Binder variants against ribose 5-phosphate isomerase B

Target, ribose 5-phosphate isomerase B: MKLVISADHAGFPLKEDVRAYLTKAGHEIVDLGAFNGNNPDDYPDFAELVGNAINEGVAKRGILICGSGVGVCVAANKIPGIRAGMCHDTYSAHQGVEHDDMNVVVLGARIIGAALAYEVVDAFIGAKFQATEERFKRRFNKVMAIEAKYRCGDGSTSKA

Starting binder: QDWEYIVRRLVKVLKDQAKAKFGAILASKLIDLLNLWRKQPEVIGSPAKARGVDEFIAALERFKRTGNFPELVAAADRFLEVLDQ

Folding the sequences together gives this model.
């Protein structure tokens, strides 16, 4: 599968481990940085890169890694079309895709070690959205309707 | 770590992935990085690298306005040749 990956300083070592693991498994990985651990970087910038890469069709799914994962997950979900989930277990990783069409998995490098991270990303990659299930499609559409309704807070949505 | 390595990695991403609007986003990130690298002793002390960086920044700004991907790729290749000297 073609995937985008990005991390801030805190996530950089785990990002390199995950990138190498997935490349060895035959996936095509577009690494959007960080590319070292020394530059003062802000995690929202990497969330934005991954989100825009997905929206512009570079890849269908992305992996974001930072310290706890919480902040970068929040930031990713601000980007229209992005459905990010922080997952430190395999069930959340595959169910998020299967039920909710999650397209970004978020990892906390201070939370998860590399061995479990490999299992989590494998579960995420191996899962498919169950689009033929009416209840999952209905719920997905309601989530997208929330996003569309609140996308602009200046009143420009009044005509919709 | 190595500024040149980071720059080369991002230039490769730009050449390989910079299609449509994502290319403009990558170009903006690369401009910011190049402006920081421009201030380092290894660039200040090399007129060829300094000119190469300045010319590539200008090309990235033009790409953001025009979306001319072939022109961007040509500029990236010229920049990488400067770094290889």
């Amino acid at each position: 599968m073609k995937l985008v990956i990005s991390a801030d300083h805190a996530g950089f070592p785990l990002k390199e481990d995950v990138r190498a693991y997935l490349t060895k498994a035959g996936h095509e990985i577009v690494d959007l940085g960080a590319f070292n651990g020394n530059n003062p970087d802000d995690y929202p910038d990497f969330a934005e890169l991954v989100g825009n890469a997905i929206n512009e069709g570079v890849a269908k799914r992305g992996i974001l890694i930072c310290g706890s994962g919480v902040g970068v997950c929040v930031a990713a979900n601000k980007i229209p079309g992005i459905r990010a989930g922080m997952c430190h277990d395999t069930y959340s990783a595959h169910q998020g895709v299967e039920h909710d069409d999650m397209n970004v998995v978020v990892l906390g490098a201070r939370i998860i070690g590399a061995a479990l991270a490999y299992e989590v990303v494998d579960a995420f990659i191996g899962a498919k959205f169950q689009a033929t299930e009416e209840r999952f499609k209905r719920r997905f559409n309601k989530v997208m309707a929330i996003e569309a309704k609140y996308r602009c807070g200046d009143g420009s949505t009044s005509k919709a | 770590q190595d500024w040149e390595y980071i720059v080369r990695r991002l230039v490769k991403v730009l050449k390989d992935q910079a299609k449509a609007k994502f290319g403009a986003i990558l170009a903006s990130k690369l401009i910011d990085l190049l402006n920081l690298w421009r201030k380092q002793p290894e660039v200040i002390g090399s007129p060829a690298k300094a000119r190469g960086v300045d010319e590539f920044i200008a090309a990235l700004e033009r790409f953001k306005r025009t979306g001319n991907f072939p022109e961007l790729v040509a500029a990236a290749d010229r920049f990488l040749e400067v770094l290889d000297q």

All structures and binding changes described here were predicted by computation, not observed in experiments.

1. The first variant combined Q1E and F22K. Binder Q1 had rested on target N36, while F22, in the loop between helices 1 and 2, had nestled among target L32, N52, A53, E56 and V58. For this pair, the predicted binding verdict was strongly unfavorable, leaving the starting design as the incumbent. No reliable pose emerged. Burying a charge in place of a phenyl ring was a likely cost, though neither substitution was isolated.

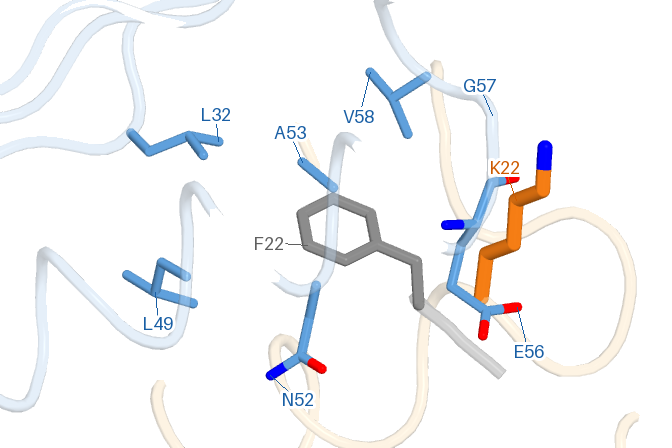
F22K laid onto the incumbent's pose near target L32, N52, A53 and V58, with the old side chain gray, the new one orange and target residues blue. In every panel, a dashed line is a polar contact in that particular model; the text counts only contacts that most of the models share.

2. Q1V and V13L replaced the binder's glutamine beside target N36 and a helix 1 valine that had grazed target D31 and L32. Compared with the incumbent, the variant was predicted to reduce affinity and was dropped. It could not be placed with confidence, so the cause remained open.

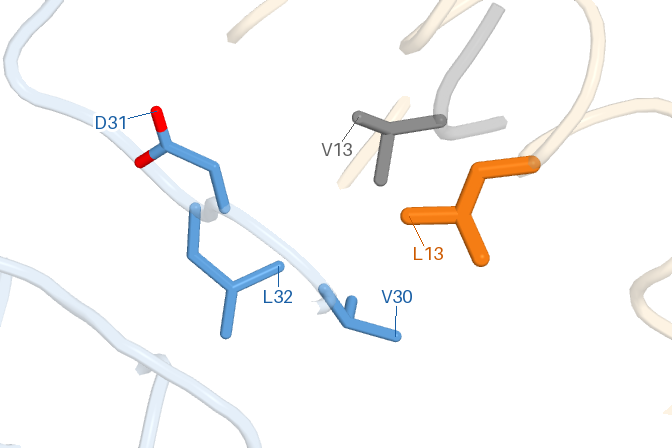
V13L beside target V30, D31 and L32.

3. V13A shortened the same binder valine, while K21S replaced a loop lysine that had leaned on target E56. Introducing both decreased predicted affinity, and the incumbent stayed. With no dependable pose, the loss could not be assigned to either substitution.

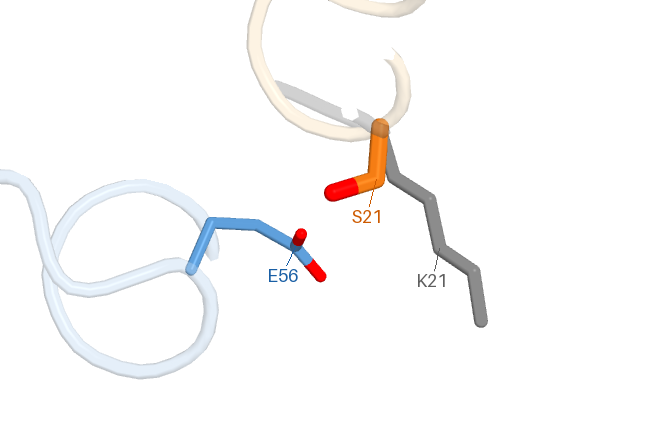
K21S laid onto the incumbent's pose beside target E56.

4. Q1E and W3F altered the binder's N-terminal end, where Q1 had met target N36 and W3 had brushed target N39. Judged against the incumbent, the variant's modelled hold was about as firm, and it was not adopted. Neither new residue kept a steady contact, suggesting that this end contributed little. The tolerance of Q1E here also pointed toward F22K as the problem in variant 1.

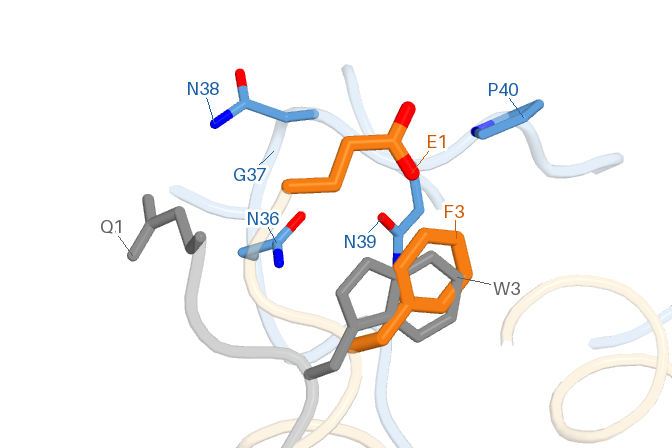
Q1E and W3F near the target loop from N36 to P40.

5. R9H and K29I changed both contact helices. Binder R9 had formed a salt bridge with target D31 and lain against F35, close to the like charge of target R19; binder K29 had touched target L49. The computed verdict on binding was strongly unfavorable, and the pair was discarded. No trustworthy pose was found. Histidine, shorter and mostly neutral, probably could not sustain the salt bridge, although losing the lysine may also have mattered.

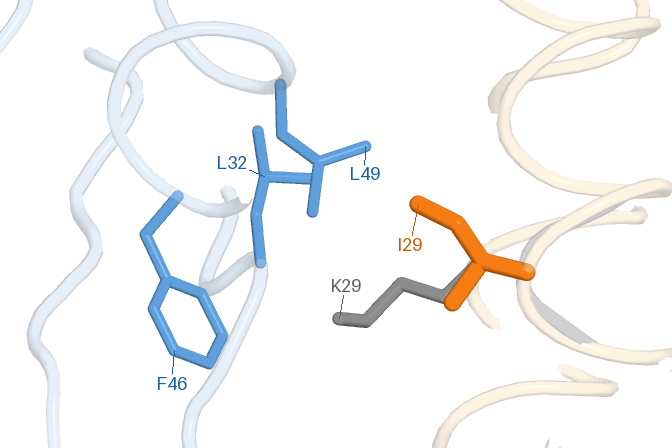
K29I laid onto the incumbent's pose near target L32, F46 and L49.

6. L26K replaced a leucine in binder helix 2 that had only skimmed target L49. Relative to the incumbent, this single substitution was predicted to reduce affinity sharply and was rejected. The bound arrangement was uncertain, but a charge beside that hydrophobic target residue was plausibly costly, however light the original contact.

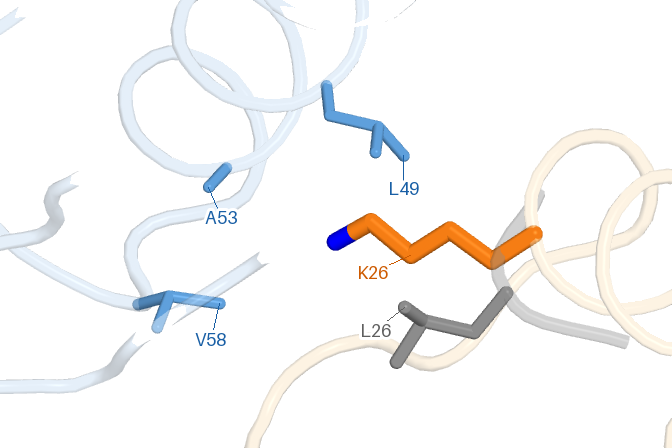
L26K laid onto the incumbent's pose near target L49, A53 and V58.

7. Q17Y and A20Y came next. Binder Q17, in helix 1, had hydrogen-bonded to target K2 and touched V30 and V58, while binder loop residue A20 had scarcely reached target E56. Introducing the tyrosines greatly increased predicted affinity, making this variant the incumbent. Y17 gave up the hydrogen bond but stayed against target V30 and V58, and Y20 covered target E56 and V58. Elsewhere, binder R9 gained a salt bridge to target E16 while nearing the positive K15, and binder K21 gained a backbone hydrogen bond to target E56. Binder F22 and I25 lost their packing against target E56 and N52, respectively. The broad rings probably buried more surface around target V58, though their contributions could not be separated.

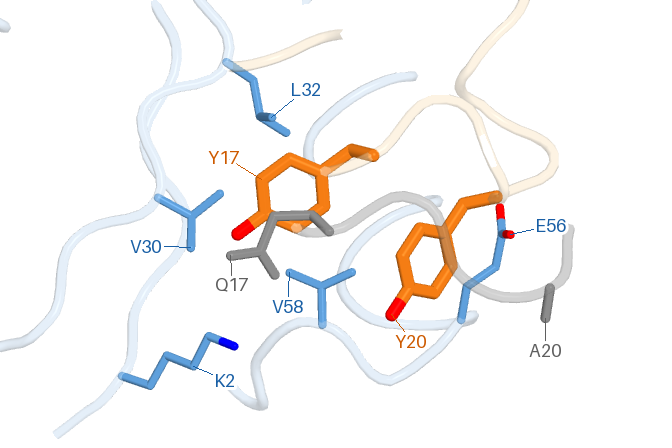
Q17Y and A20Y with target K2, V30, L32, E56 and V58.

8. Y17I and K29M replaced the binder's ring on target V30 and V58 and its lysine, which now formed a salt bridge with target D45 and rested on F46. Against the incumbent, the predicted hold was far looser, and neither substitution was kept. No pose was convincing. Lost aromatic coverage, lost charge pairing or both could have been responsible.

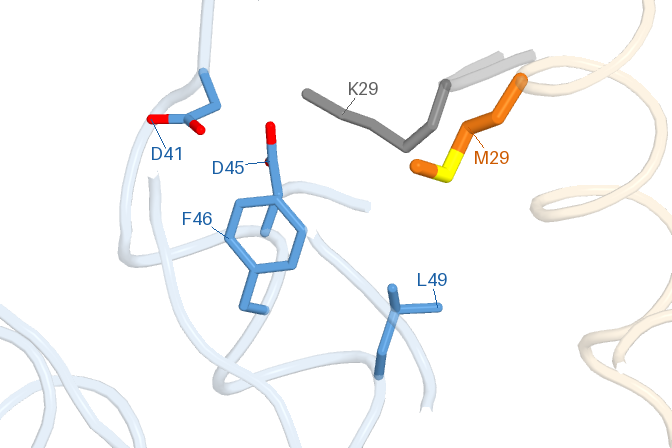
K29M near target D41, D45, F46 and L49.

9. L10S replaced a leucine in binder helix 1 that had sat against target F35. Here the predicted binding verdict was favorable, and the variant became the incumbent. S10 still met target F35, and binder K29 added packing against target D45. A smaller side chain may have let the helices settle more comfortably, but the contacts did not clearly explain the gain.

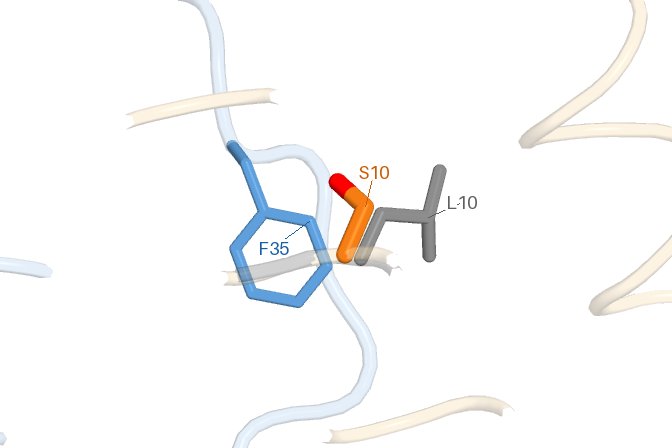
L10S beside target F35.

10. Y20H and L33R changed the binder's tyrosine on target E56 and V58 and a helix 2 leucine that had grazed target N36. Compared with the incumbent, the pair was predicted to roughly preserve affinity and was not carried forward. H20 hydrogen-bonded to target E56 and stayed against V58. R33 hydrogen-bonded to target N36, and both it and binder K29 formed salt bridges with target D41. The added polar contacts may only have repaid the cost of shedding water, or the substitutions may have offset each other.

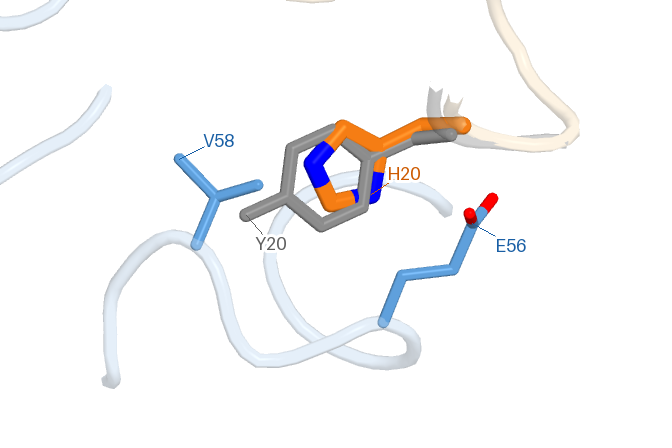
Y20H beside target E56 and V58.

11. K21S was paired with L30A. Binder K21 had leaned on target E56 and made a backbone hydrogen bond to it; binder L30, in helix 2, had no lasting target contact. Introducing the pair increased predicted affinity and gave a new incumbent. S21 kept the backbone bond and added a side-chain hydrogen bond to target E56, while A30 remained without a steady partner. Binder Y17 reached target L32, and binder F22 lost its backbone bond to target E56 and its packing on V58. Serine's short hydroxyl group plausibly suited this loop, but K21S had also appeared in the unfavorable variant 3, so credit belonged to the pair in this setting.

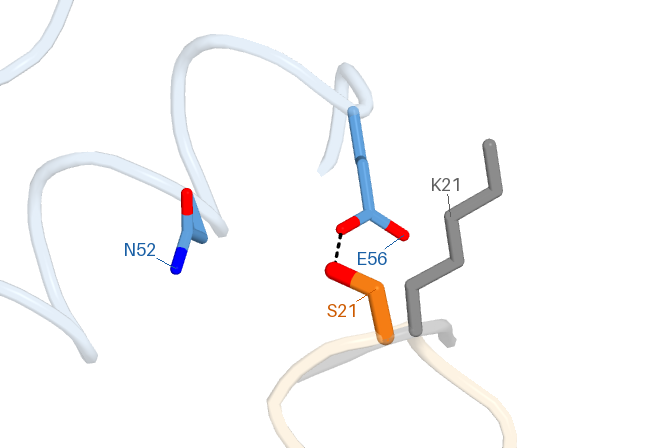
K21S near target N52 and E56.

12. Q1T and Y20V replaced binder Q1, now hydrogen-bonded to target N36, and the binder's ring over target E56 and V58. Judged against the incumbent, the modelled hold was much looser, and the variant was set aside. T1 merely brushed target N38, and V20 hardly reached target E56. Since binder position 1 had tolerated change in variant 4, losing the ring seemed the likelier cause.

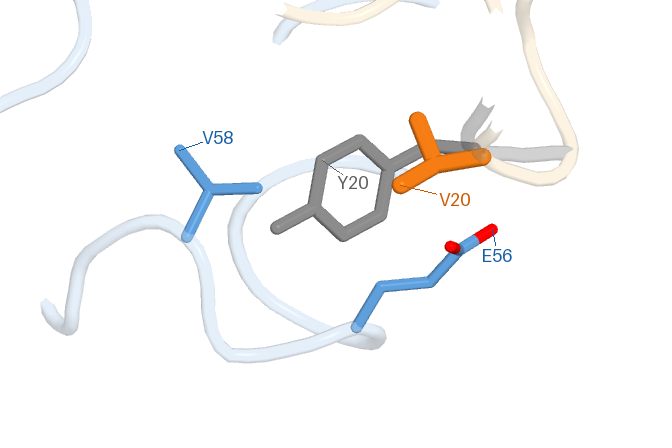
Y20V beside target E56 and V58.

13. R9E and V13K altered binder helix 1. Both original residues had rested on target F35, and R9 had bridged to target E16 and D31 despite the nearby K15 and R19. For these substitutions, the computed binding verdict was strongly unfavorable, and the incumbent stood. E9 had no steady contact, whereas K13 still met target F35. Reversing the charge probably turned attraction to the target's acids into repulsion, though the lysine could have added its own penalty.

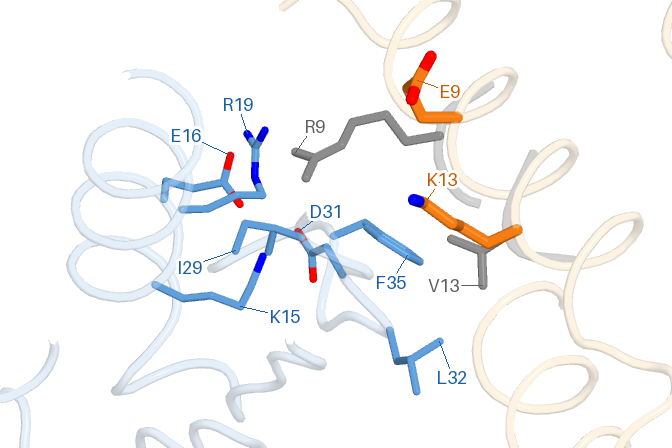
R9E and V13K near target K15, E16, R19, D31 and F35.

14. Y20S and L26A shortened the binder's tyrosine on target E56 and V58 and its leucine, now seated against target L49. Compared with the incumbent, they were predicted to reduce affinity greatly and were dropped. S20 hydrogen-bonded to target E56 but left V58, and A26 only skimmed target L49. Contact with target L32 passed from binder Y17 to V13. A hydrogen bond apparently could not make up for the lost packing.

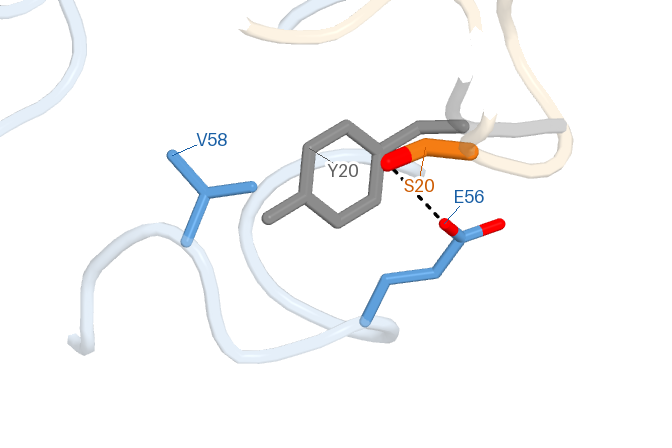
Y20S beside target E56 and V58.

15. S10R and L26V replaced the binder's serine against target F35 and its leucine against target L49. Introducing them decreased predicted affinity steeply, so the incumbent remained. R10 still touched target F35 and hydrogen-bonded to the backbone of L32, but V26 scarcely reached target L49, and binder F22 lost contact with target L32. Valine may have been too short, arginine may have displaced neighboring packing, or both.

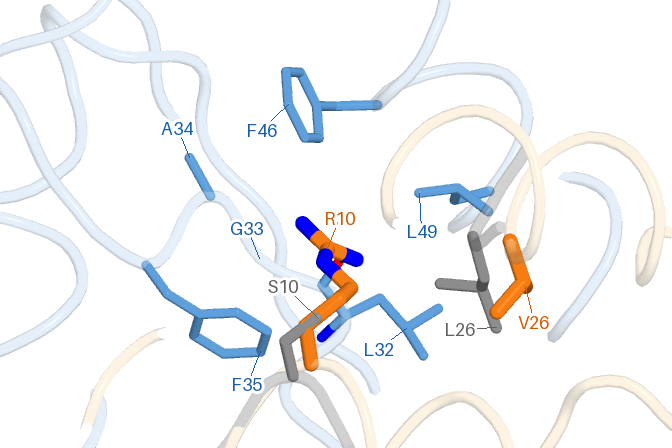
S10R and L26V near target L32, F35, F46 and L49.

The best design overall was variant 11, which carried L10S, Q17Y, A20Y, K21S and L30A. It had a confidently modelled interface and was predicted to bind far better than the start.

Final binder: QDWEYIVRRSVKVLKDYAKYSFGAILASKAIDLLNLWRKQPEVIGSPAKARGVDEFIAALERFKRTGNFPELVAAADRFLEVLDQ

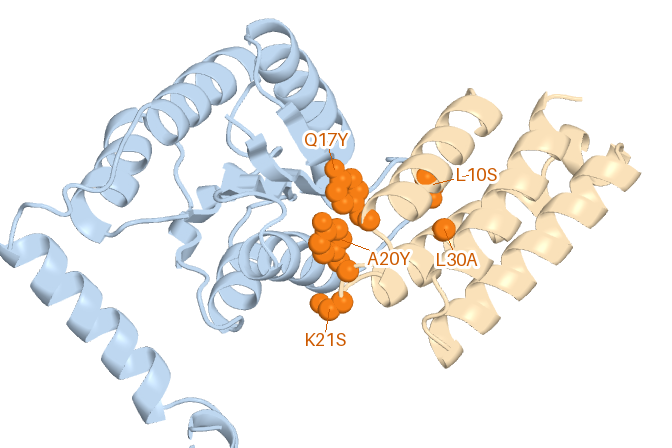
The final complex, with the target pale blue, the binder pale orange and side chains that differ from the start shown as orange spheres.

The predictions favored broad coverage of the target's hydrophobic surface at V30, L32, L49, A53 and V58. The binder supplied it with aromatic rings at positions 17, 20 and 22, supported by I25 and L26. Histidine at 20 was tolerated alongside L33R, whereas variants with valine or serine there fared poorly. Around this core, the favored binder had arginine at 9 facing target E16 and D31, lysine at 29 facing target D45, and serine at 21, introduced with alanine at 30, bonding to target E56. Against target F35, it used I6, V13 and, in preference to leucine, a small serine at 10.

The predictions argued most directly against lysine at binder position 26. Paired substitutions also cautioned against shortening that leucine, removing the rings, or giving up the positive charges at 9 and 29. Extra hydrogen bonds did not rescue predicted binding when hydrophobic packing was lost.